Designing an antibody against the RimM PRC barrel

This site asks a binder to do two kinds of chemistry at once: cover a patch of aliphatic and aromatic side chains, and accommodate the charged residues and exposed backbone around it. The target is the PRC barrel domain of ribosome maturation factor RimM from Blochmanniella floridana, and the binder is an antibody Fv. All structures and binding outcomes here are computed predictions, untested by experiment.

Target sequence: KDEYYWKDIIGCKIMTINGKCLGRVISIIDTKAHDILVVRSEEYGFTKYVDCLIPFILKKIIKDVDLIKNIVVVDWEIYK

Starting design: VH: QVQLVQSGAEVKKPGASVKVSCKAFGYTFTDYLTHWVRQAPGQGLEWVGWIYVEFDIANYAQKFQGRVTMTRDTSISTAYMELSRLRSDDTAVYYCARSTFYRLPFDIWGQGTMVTVSS VL: DIQMTQSPSSVSASVGDRVTIACRASESIINQLNWYQQRPGKAPQLLIYAADDLESGVPSRFSGSGSGTDFTLTINSLQPEDFATYYCQQGPPASITFGGGTKLEIK

This is the structural model for those sequences.
């Protein structure tokens, strides 16, 4: 829904507005309200993973979507 | 201290609905997911769904789609689960539990609410 | 959906024994597996998260290991309070699945 196909978002790198990489989108949870990005940390390596749930809310949380570079910029704090 | 306190036991007839509450204490309610998990007598644990409290976004196990609604009231730090069109096999203890957004273990559980569905 | 198979379904043991409980996922979950203890009549309590990380306040006689599809929970030197049912749980955010449980009984 609407401006973006989920096939184009899966695999994108998630960067915070402060330049920190949170990882890559590995899947999307489809809900009635807003879809949720499942973001897996790249820094976790091969032995452990950390996944986080980032709501796909344009303007509020999702600040930019660059499908040429495969980057999504988010206003998000991990580890609250 | 951190805890979840649930509403009391319910007895319902088939076809009715039940709404269970879960009040959070000692932590910032909007910083966590709240999950619902049920356990039929003598059986294992079954995940029902979660609510992303801050954004009021719910995600349900497929088995419960169309019969369950999860809501919350952030002014009183309370989550709710409503299950409709009850059947006898919905008889279970219903637990709420919290998780963070990034690891998803259920680190705090409510005491459970027994829901009995009988004719 | 990922299926979680626990074995054994029950085990009898004595205080002081070492017990190992297994959990197998139908596909790789890497390290995203949690263990819970449920005493009779009580809510479950988290023991171990991320396969091998001990939750705060859990005695060191509990340990977890494994990655991929095969995981174990080990209890060294059982205590009377350890007689309970143990559940594994895989934690992908979209679909959450528990194992069938392992009941640990006094011999």
């Amino acid at each position: 829904k609407d401006e973006y196909y989920w096939k184009d978002i899966i695999g994108c790198k998630i960067m915070t507005i402060n330049g920190k990489c949170l990882g890559r989108v590995i899947s999307i949870i489809d809900t009635k309200a807003h879809d949720i990005l499942v973001v897996r940390s790249e820094e976790y390596g091969f032995t452990k993973y950390v996944d986080c749930l980032i709501p796909f809310i344009l303007k509020k949380i999702i600040k930019d979507v660059d499908l040429i570079k495969n980057i999504v910029v988010v206003d998000w704090e991990i580890y609250k | 201290q951190v805890q979840l306190v649930q509403s009391g036991a319910e007895v319902k007839k088939p076809g009715a609905s039940v709404k269970v509450s879960c009040k959070a204490f000692g932590y910032t309610f909007t910083d966590y997911l709240t999950h619902w998990v049920r356990q039929a007598p003598g059986q294992g644990l079954e995940w029902v769904g979660w609510i992303y409290v801050e954004f009021d976004i719910a995600n349900y196990a497929q088995k419960f789609q169309g019969r369950v609604t999860m809501t919350r009231d952030t002014s009183i730090s309370t989550a709710y689960m409503e299950l409709s069109r009850l059947r006898s096999d919905d008889t279970a203890v219903y637990y709420c539990a919290r998780s963070t957004f990034y690891r998803l273990p259920f680190d705090i559980w409510g005491q459970g609410t027994m829901v009995t569905v009988s004719s | 959906d990922i299926q979680m198979t626990q074995s054994p379904s029950s085990v009898s043991a004595s205080v002081g024994d070492r017990v190992t409980i297994a959990c197998r996922a139908s596909e790789s979950i890497i390290n995203q597996l949690n263990w819970y203890q449920q005493r009779p009549g009580k809510a479950p309590q988290l023991l171990i998260y991320a396969a091998d990380d001990l939750e705060s306040g859990v005695p060191s006689r509990f340990s977890g290991s494994g990655s991929g599809t095969d995981f174990t929970l080990t209890i060294n030197s059982l205590q009377p309070e350890d007689f309970a049912t143990y559940y594994c749980q895989q934690g992908p955010p979209a679909s959450i699945t528990f194992g069938g449980g392992t009941k640990l009984e006094i011999k």

Numbering is sequential along each chain. Antibody residues are marked heavy or light, and all others belong to the target. Each step starts from the best design so far and is judged against it.

1. What is the binding consequence of glycine in place of heavy Tyr102? Result: Predicted binding is about the same. The CDR-H3 tyrosine rests against the target's Val50, Cys52 and Tyr79, while glycine only grazes Val50 and Asp51. The ring seems to add little net benefit despite its contacts. The starting design stays.

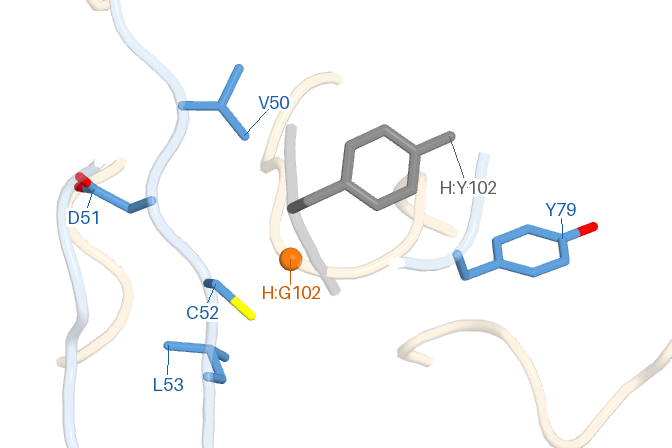
Glycine in place of heavy Tyr102, with the old side chain gray, the new residue orange, and target residues including Val50, Cys52 and Tyr79 blue. Each close-up shows one of several predicted models, with close polar atoms joined by dashes; the text goes by what most predictions agree on, which may be fewer bonds.

2. Would arginine in place of heavy Tyr52, tyrosine in place of heavy Phe101 and glutamate in place of heavy Tyr102 compromise the antibody's hold? Result: Yes, the predicted hold is far weaker. The original residues contact Ile36, Leu53, Pro55, Trp76 and their neighbours, and heavy Tyr52 and heavy Phe101 hydrogen-bond to the Leu53 backbone. The replacements cannot be placed reliably. New charges against nonpolar surface may be costly, but no single edit can be blamed, and all are dropped.

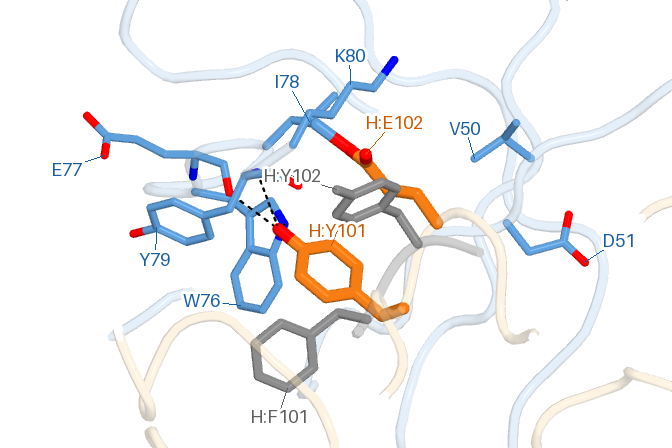
Tyrosine in place of heavy Phe101 and glutamate in place of heavy Tyr102, with Val50, Trp76, Tyr79 and Lys80.

3. Do threonine in place of light Asn31, methionine in place of light Gln32 and glutamate in place of light Asp52 improve or worsen binding? Result: They greatly worsen predicted binding. Beforehand, light Asn31 lies against Lys48, light Asp52 forms a salt bridge with it, and light Gln32 brushes Arg40, Tyr49 and Asp51. The new arrangement is uncertain, so disruption around Lys48 is only a possible explanation. None is kept.

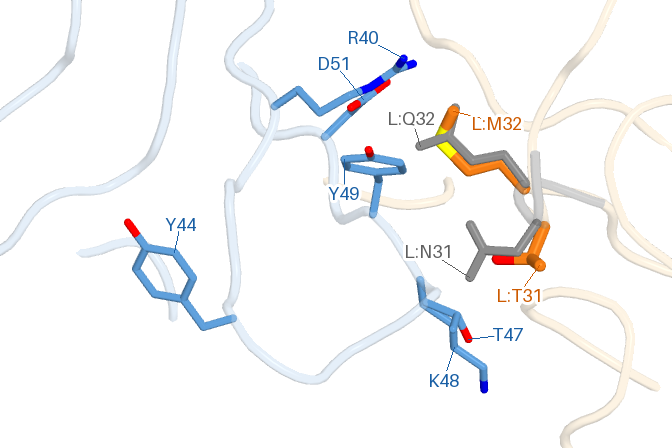
Methionine in place of light Gln32 and threonine in place of light Asn31, with Arg40, Lys48, Tyr49 and Asp51.

4. Is histidine in place of light Asn31 harmful or helpful to the complex? Result: Neither; it is predicted to be roughly neutral. In CDR-L1, histidine preserves the Lys48 contact, reaches Tyr49 and hydrogen-bonds to its backbone. The added contacts bring no clear gain, perhaps because polar groups give up water to make them. Asparagine stays.

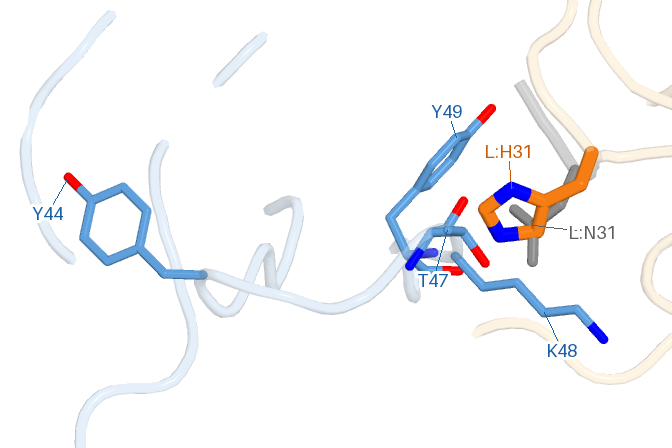
Histidine in place of light Asn31, with Lys48 and Tyr49.

5. What happens to binding with tyrosine in place of heavy Phe101, valine in place of heavy Arg103 and lysine in place of light Gln32? Result: Modelled binding is essentially unaltered. Heavy position 101 trades its backbone hydrogen bond with Leu53 for contact with Lys80. Valine loses arginine's faint touch on Asp51, and lysine replaces glutamine's glancing contacts with a hydrogen bond to the Tyr49 backbone. Gains and losses may cancel, and the set is not adopted.

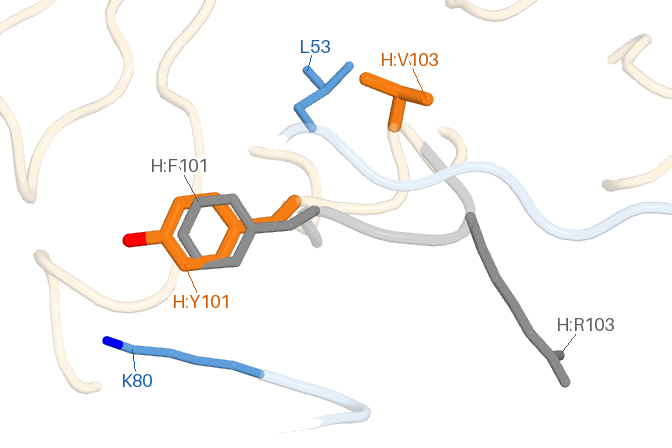
Tyrosine in place of heavy Phe101 and valine in place of heavy Arg103, with Leu53 and Lys80.

6. Would threonine in place of heavy Tyr102 compromise the hold? Result: Unlikely; the predicted hold stays about the same. Threonine still meets Val50 and Cys52 but not Tyr79, and heavy Ile57 loses contact with Pro55. As with glycine, the ring appears dispensable, though nothing is gained and tyrosine remains.

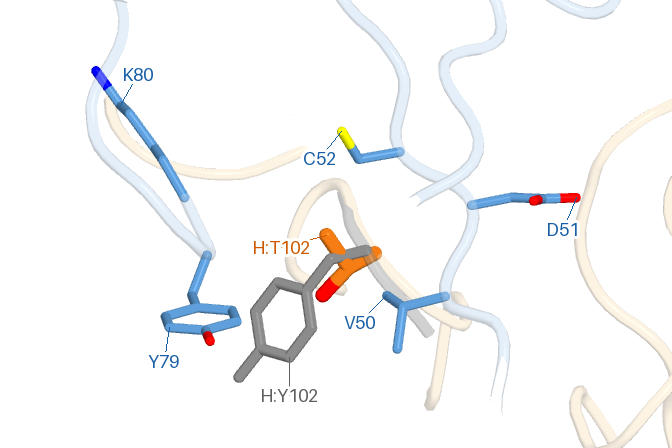
Threonine in place of heavy Tyr102, with Val50, Cys52 and Tyr79.

7. Does glutamate in place of heavy Tyr52 improve or worsen binding? Result: It worsens predicted binding. This CDR-H2 tyrosine sits among Ile36, Leu53, Pro55 and Trp76 and hydrogen-bonds to the Leu53 backbone. Glutamate has no dependable modelled position. A carboxylate probably suits these nonpolar neighbours poorly, and the edit is dropped.

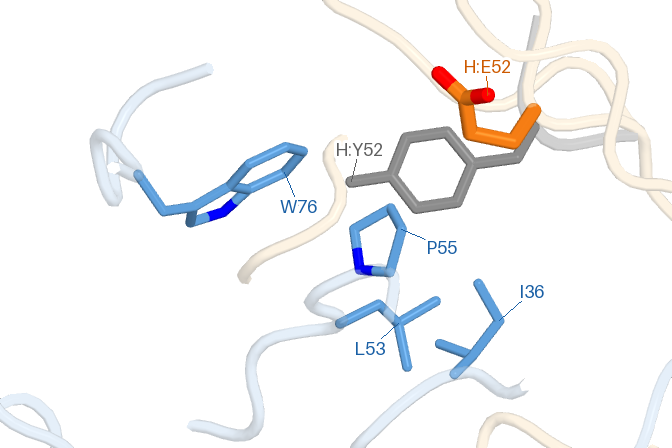
Glutamate in place of heavy Tyr52, with Ile36, Leu53, Pro55 and Trp76.

8. Is leucine in place of heavy Phe55 harmful or helpful? Result: It is predicted to be very harmful. The CDR-H2 phenylalanine nestles against Pro55, Ile57, Ile61 and Trp76, whereas leucine's placement is unclear. Since leucine is also hydrophobic, the ring's size or flat shape may be what matters. Phenylalanine stays.

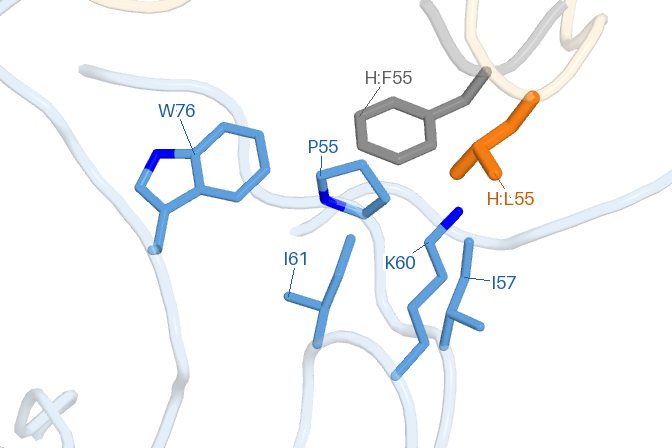
Leucine in place of heavy Phe55, with Pro55, Ile57, Ile61 and Trp76.

9. What is the binding consequence of lysine in place of heavy Arg103? Result: Computed binding is largely unaltered. Both CDR-H3 residues are positively charged and only skim Asp51, so the interface sees little difference. Arginine is retained.

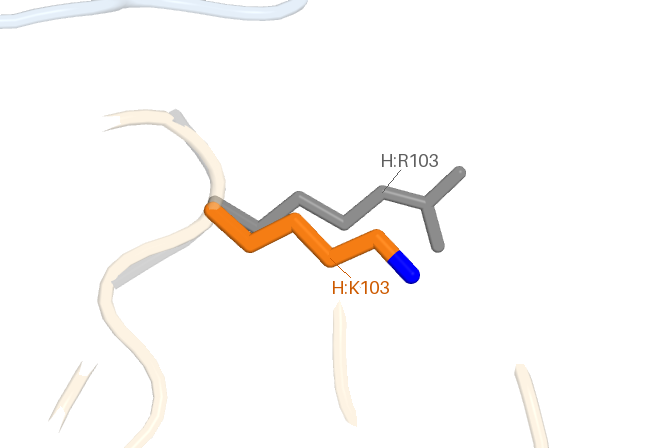
Lysine in place of heavy Arg103, with no target residue close enough to draw.

10. Would leucine in place of light Ile30 compromise the hold? Result: Unlikely; the hold is expected to stay much the same. This CDR-L1 isoleucine leans on Tyr49, and leucine reaches Arg40 as well. The two isomers seem to offer equivalent nonpolar surface, and isoleucine stays.

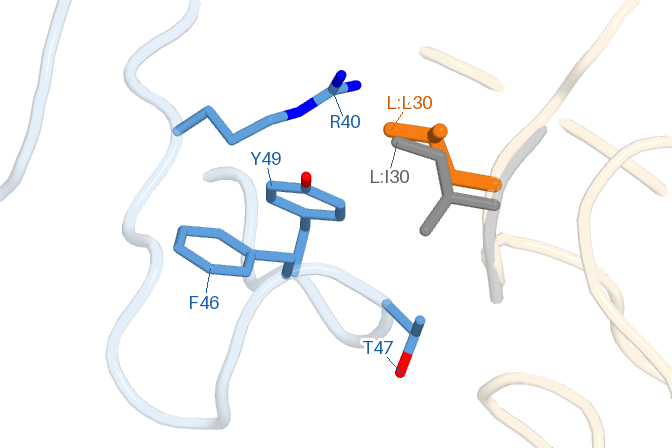
Leucine in place of light Ile30, with Arg40 and Tyr49.

11. Does asparagine in place of light Gln32 improve or worsen binding? Result: Neither; the prediction looks neutral. The shorter amide gives up marginal contacts with Arg40, Tyr49 and Asp51, and heavy Ile57 no longer meets Pro55. These contacts apparently contribute little. The edit is not kept.

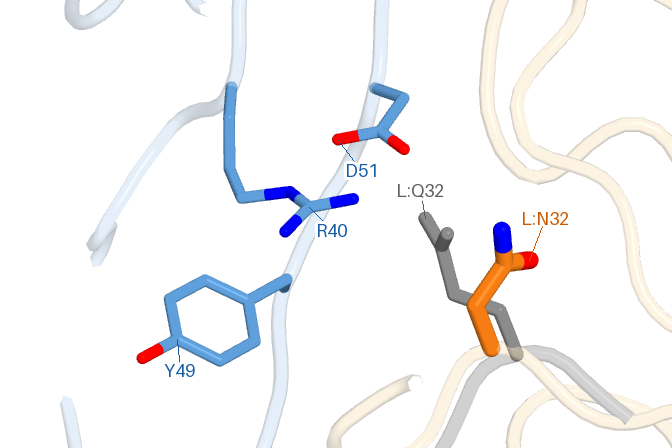
Asparagine in place of light Gln32, with Arg40, Tyr49 and Asp51.

12. Is tyrosine in place of light Ile30 harmful or helpful? Result: Neither; it is modelled as roughly neutral. The ring takes over the contact with Tyr49, and light Gln32 gains a hydrogen bond to that residue's backbone. The position seems to accept several bulky side chains. The starting design is still the best design so far.

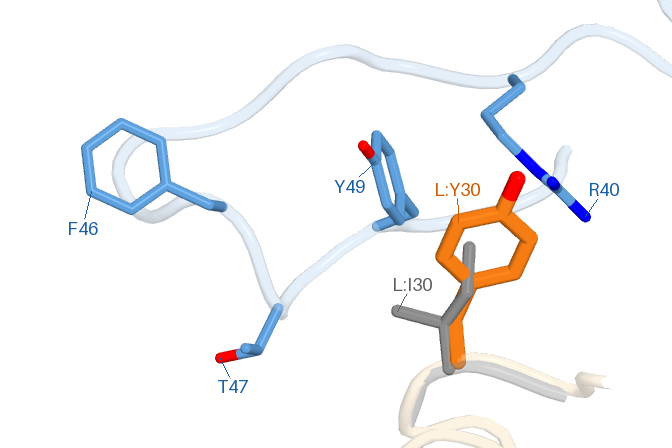
Tyrosine in place of light Ile30, with Arg40 and Tyr49.

13. What happens to binding with serine in place of heavy Phe55? Result: Predicted binding is greatly reduced. Serine cannot be positioned with confidence, and it is probably too small and polar to cover Pro55, Ile57, Ile61 and Trp76 as phenylalanine does. Together with the leucine result, this suggests a need for an aromatic ring. The edit is dropped.

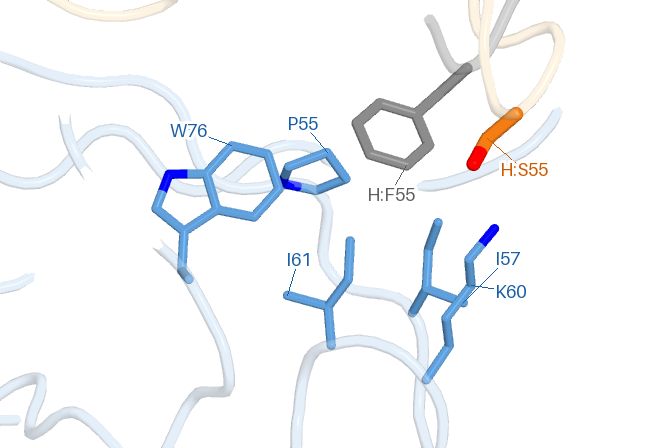
Serine in place of heavy Phe55, with Pro55, Ile57, Ile61 and Trp76.

14. Would tyrosine in place of heavy Phe101, on its own, compromise the hold? Result: Unlikely; the predicted hold tightens. The backbone hydrogen bond with Leu53 persists, while the residue now lies against Cys52, Trp76 and Lys80 and hydrogen-bonds to the Glu77 backbone. The added hydroxyl may help settle the ring. Companion edits apparently mask this benefit in steps 2 and 5. The edit is carried forward.

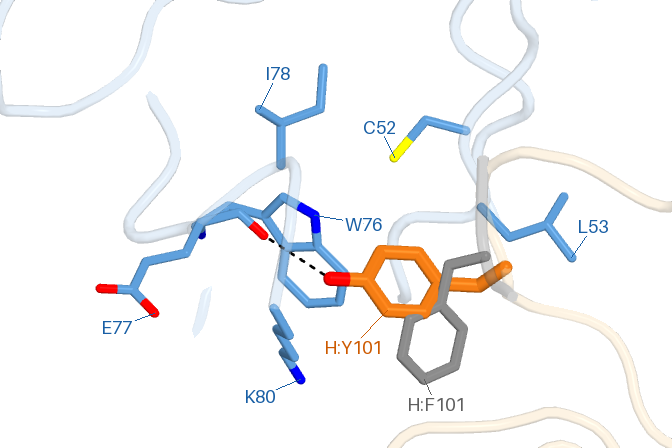
Tyrosine in place of heavy Phe101, with Cys52, Leu53, Trp76, Glu77 and Lys80.

15. Does asparagine in place of heavy Asp31 improve or worsen binding? Result: It improves predicted binding. The CDR-H1 aspartate rests against Lys80, which the neutral asparagine scarcely reaches. The contacts do not explain the gain. The edit joins heavy Tyr101 in the best design so far.

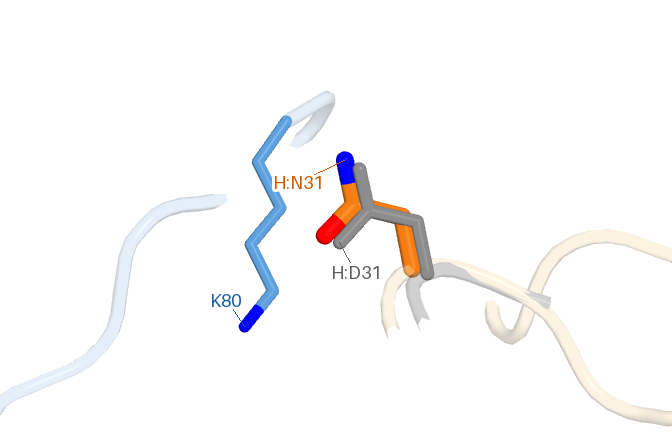
Asparagine in place of heavy Asp31, with Lys80.

16. Is tyrosine in place of heavy Glu54 harmful or helpful? Result: It is predicted to be harmful. The CDR-H2 glutamate forms a salt bridge with Lys80, whereas tyrosine finds no lasting partner, and heavy Tyr52 also loses contact with Ile36. The missing charge pair is a plausible cause. Glutamate stays.

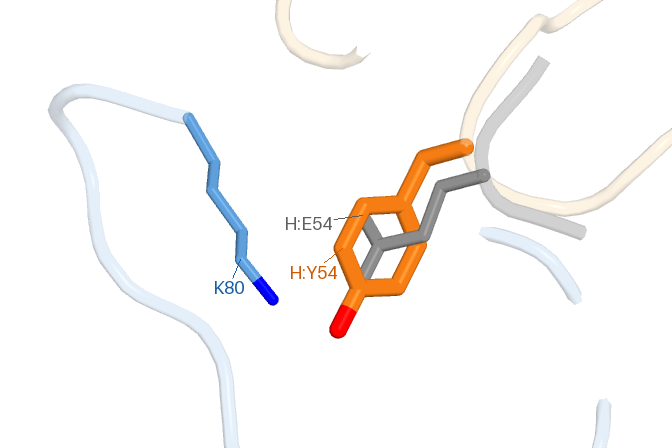
Tyrosine in place of heavy Glu54, with Lys80.

17. What is the binding consequence of methionine in place of heavy Tyr52, tyrosine in place of heavy Phe55 and serine in place of light Gly91? Result: Predicted binding is enhanced. Methionine still covers Ile36, Leu53 and Pro55, though without the hydrogen bond to Leu53. Heavy Tyr55 keeps phenylalanine's partners, and light position 91, in CDR-L3, has no stable target contact either way. Elsewhere, heavy Tyr101 exchanges its Cys52 contact and Glu77 hydrogen bond for packing against Leu53 and a backbone hydrogen bond with Lys80. Heavy Tyr102 also reaches Lys80, while heavy Ile57 leaves Pro55. The loops may fit better overall, but the credit cannot be divided. All three edits are kept.

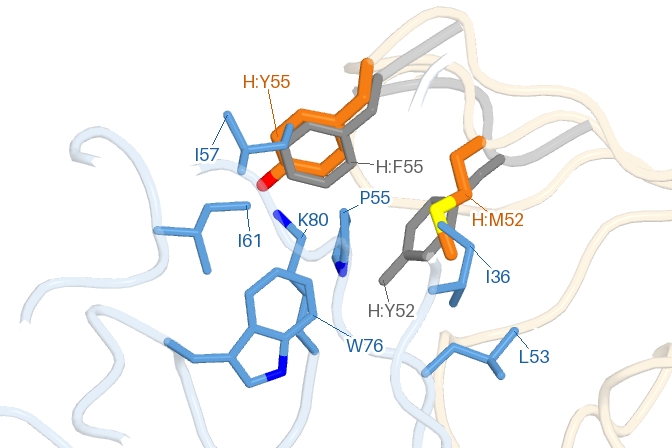
Tyrosine in place of heavy Phe55 and methionine in place of heavy Tyr52, with Ile36, Leu53, Pro55, Ile57, Ile61 and Trp76.

The best design overall comes from step 17 and carries heavy Asn31, heavy Met52, heavy Tyr55, heavy Tyr101 and light Ser91. Its interface is modelled with confidence, and it is predicted to bind far better than the start.

Final design: VH: QVQLVQSGAEVKKPGASVKVSCKAFGYTFTNYLTHWVRQAPGQGLEWVGWIMVEYDIANYAQKFQGRVTMTRDTSISTAYMELSRLRSDDTAVYYCARSTYYRLPFDIWGQGTMVTVSS VL: DIQMTQSPSSVSASVGDRVTIACRASESIINQLNWYQQRPGKAPQLLIYAADDLESGVPSRFSGSGSGTDFTLTINSLQPEDFATYYCQQSPPASITFGGGTKLEIK

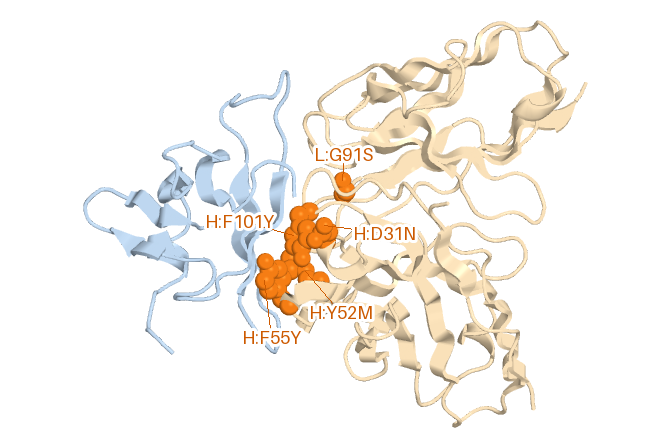
The whole final complex, with the target pale blue, the antibody pale orange and the side chains that differ from the start as orange spheres.

The predictions favor a hydrophobic centre supplied by the heavy chain: an aromatic ring at heavy 55 against Pro55, Ile57, Ile61 and Trp76, and a large uncharged residue at heavy 52 over Ile36 and Leu53. They prefer tyrosine at heavy 101, with its backbone paired to Leu53, and asparagine over aspartate at heavy 31. Around this centre they favor an acid at heavy 54 facing Lys80. Light Asp52 and light Asp53 likewise pair with Lys48, though neither is tested alone. Heavy 102 and 103 and light 30, 31 and 32 tolerate the single edits tried. The predictions argue against putting a charge at heavy 52, removing the ring at heavy 55, breaking the Lys80 salt bridge, or combining the light-chain edits of step 3.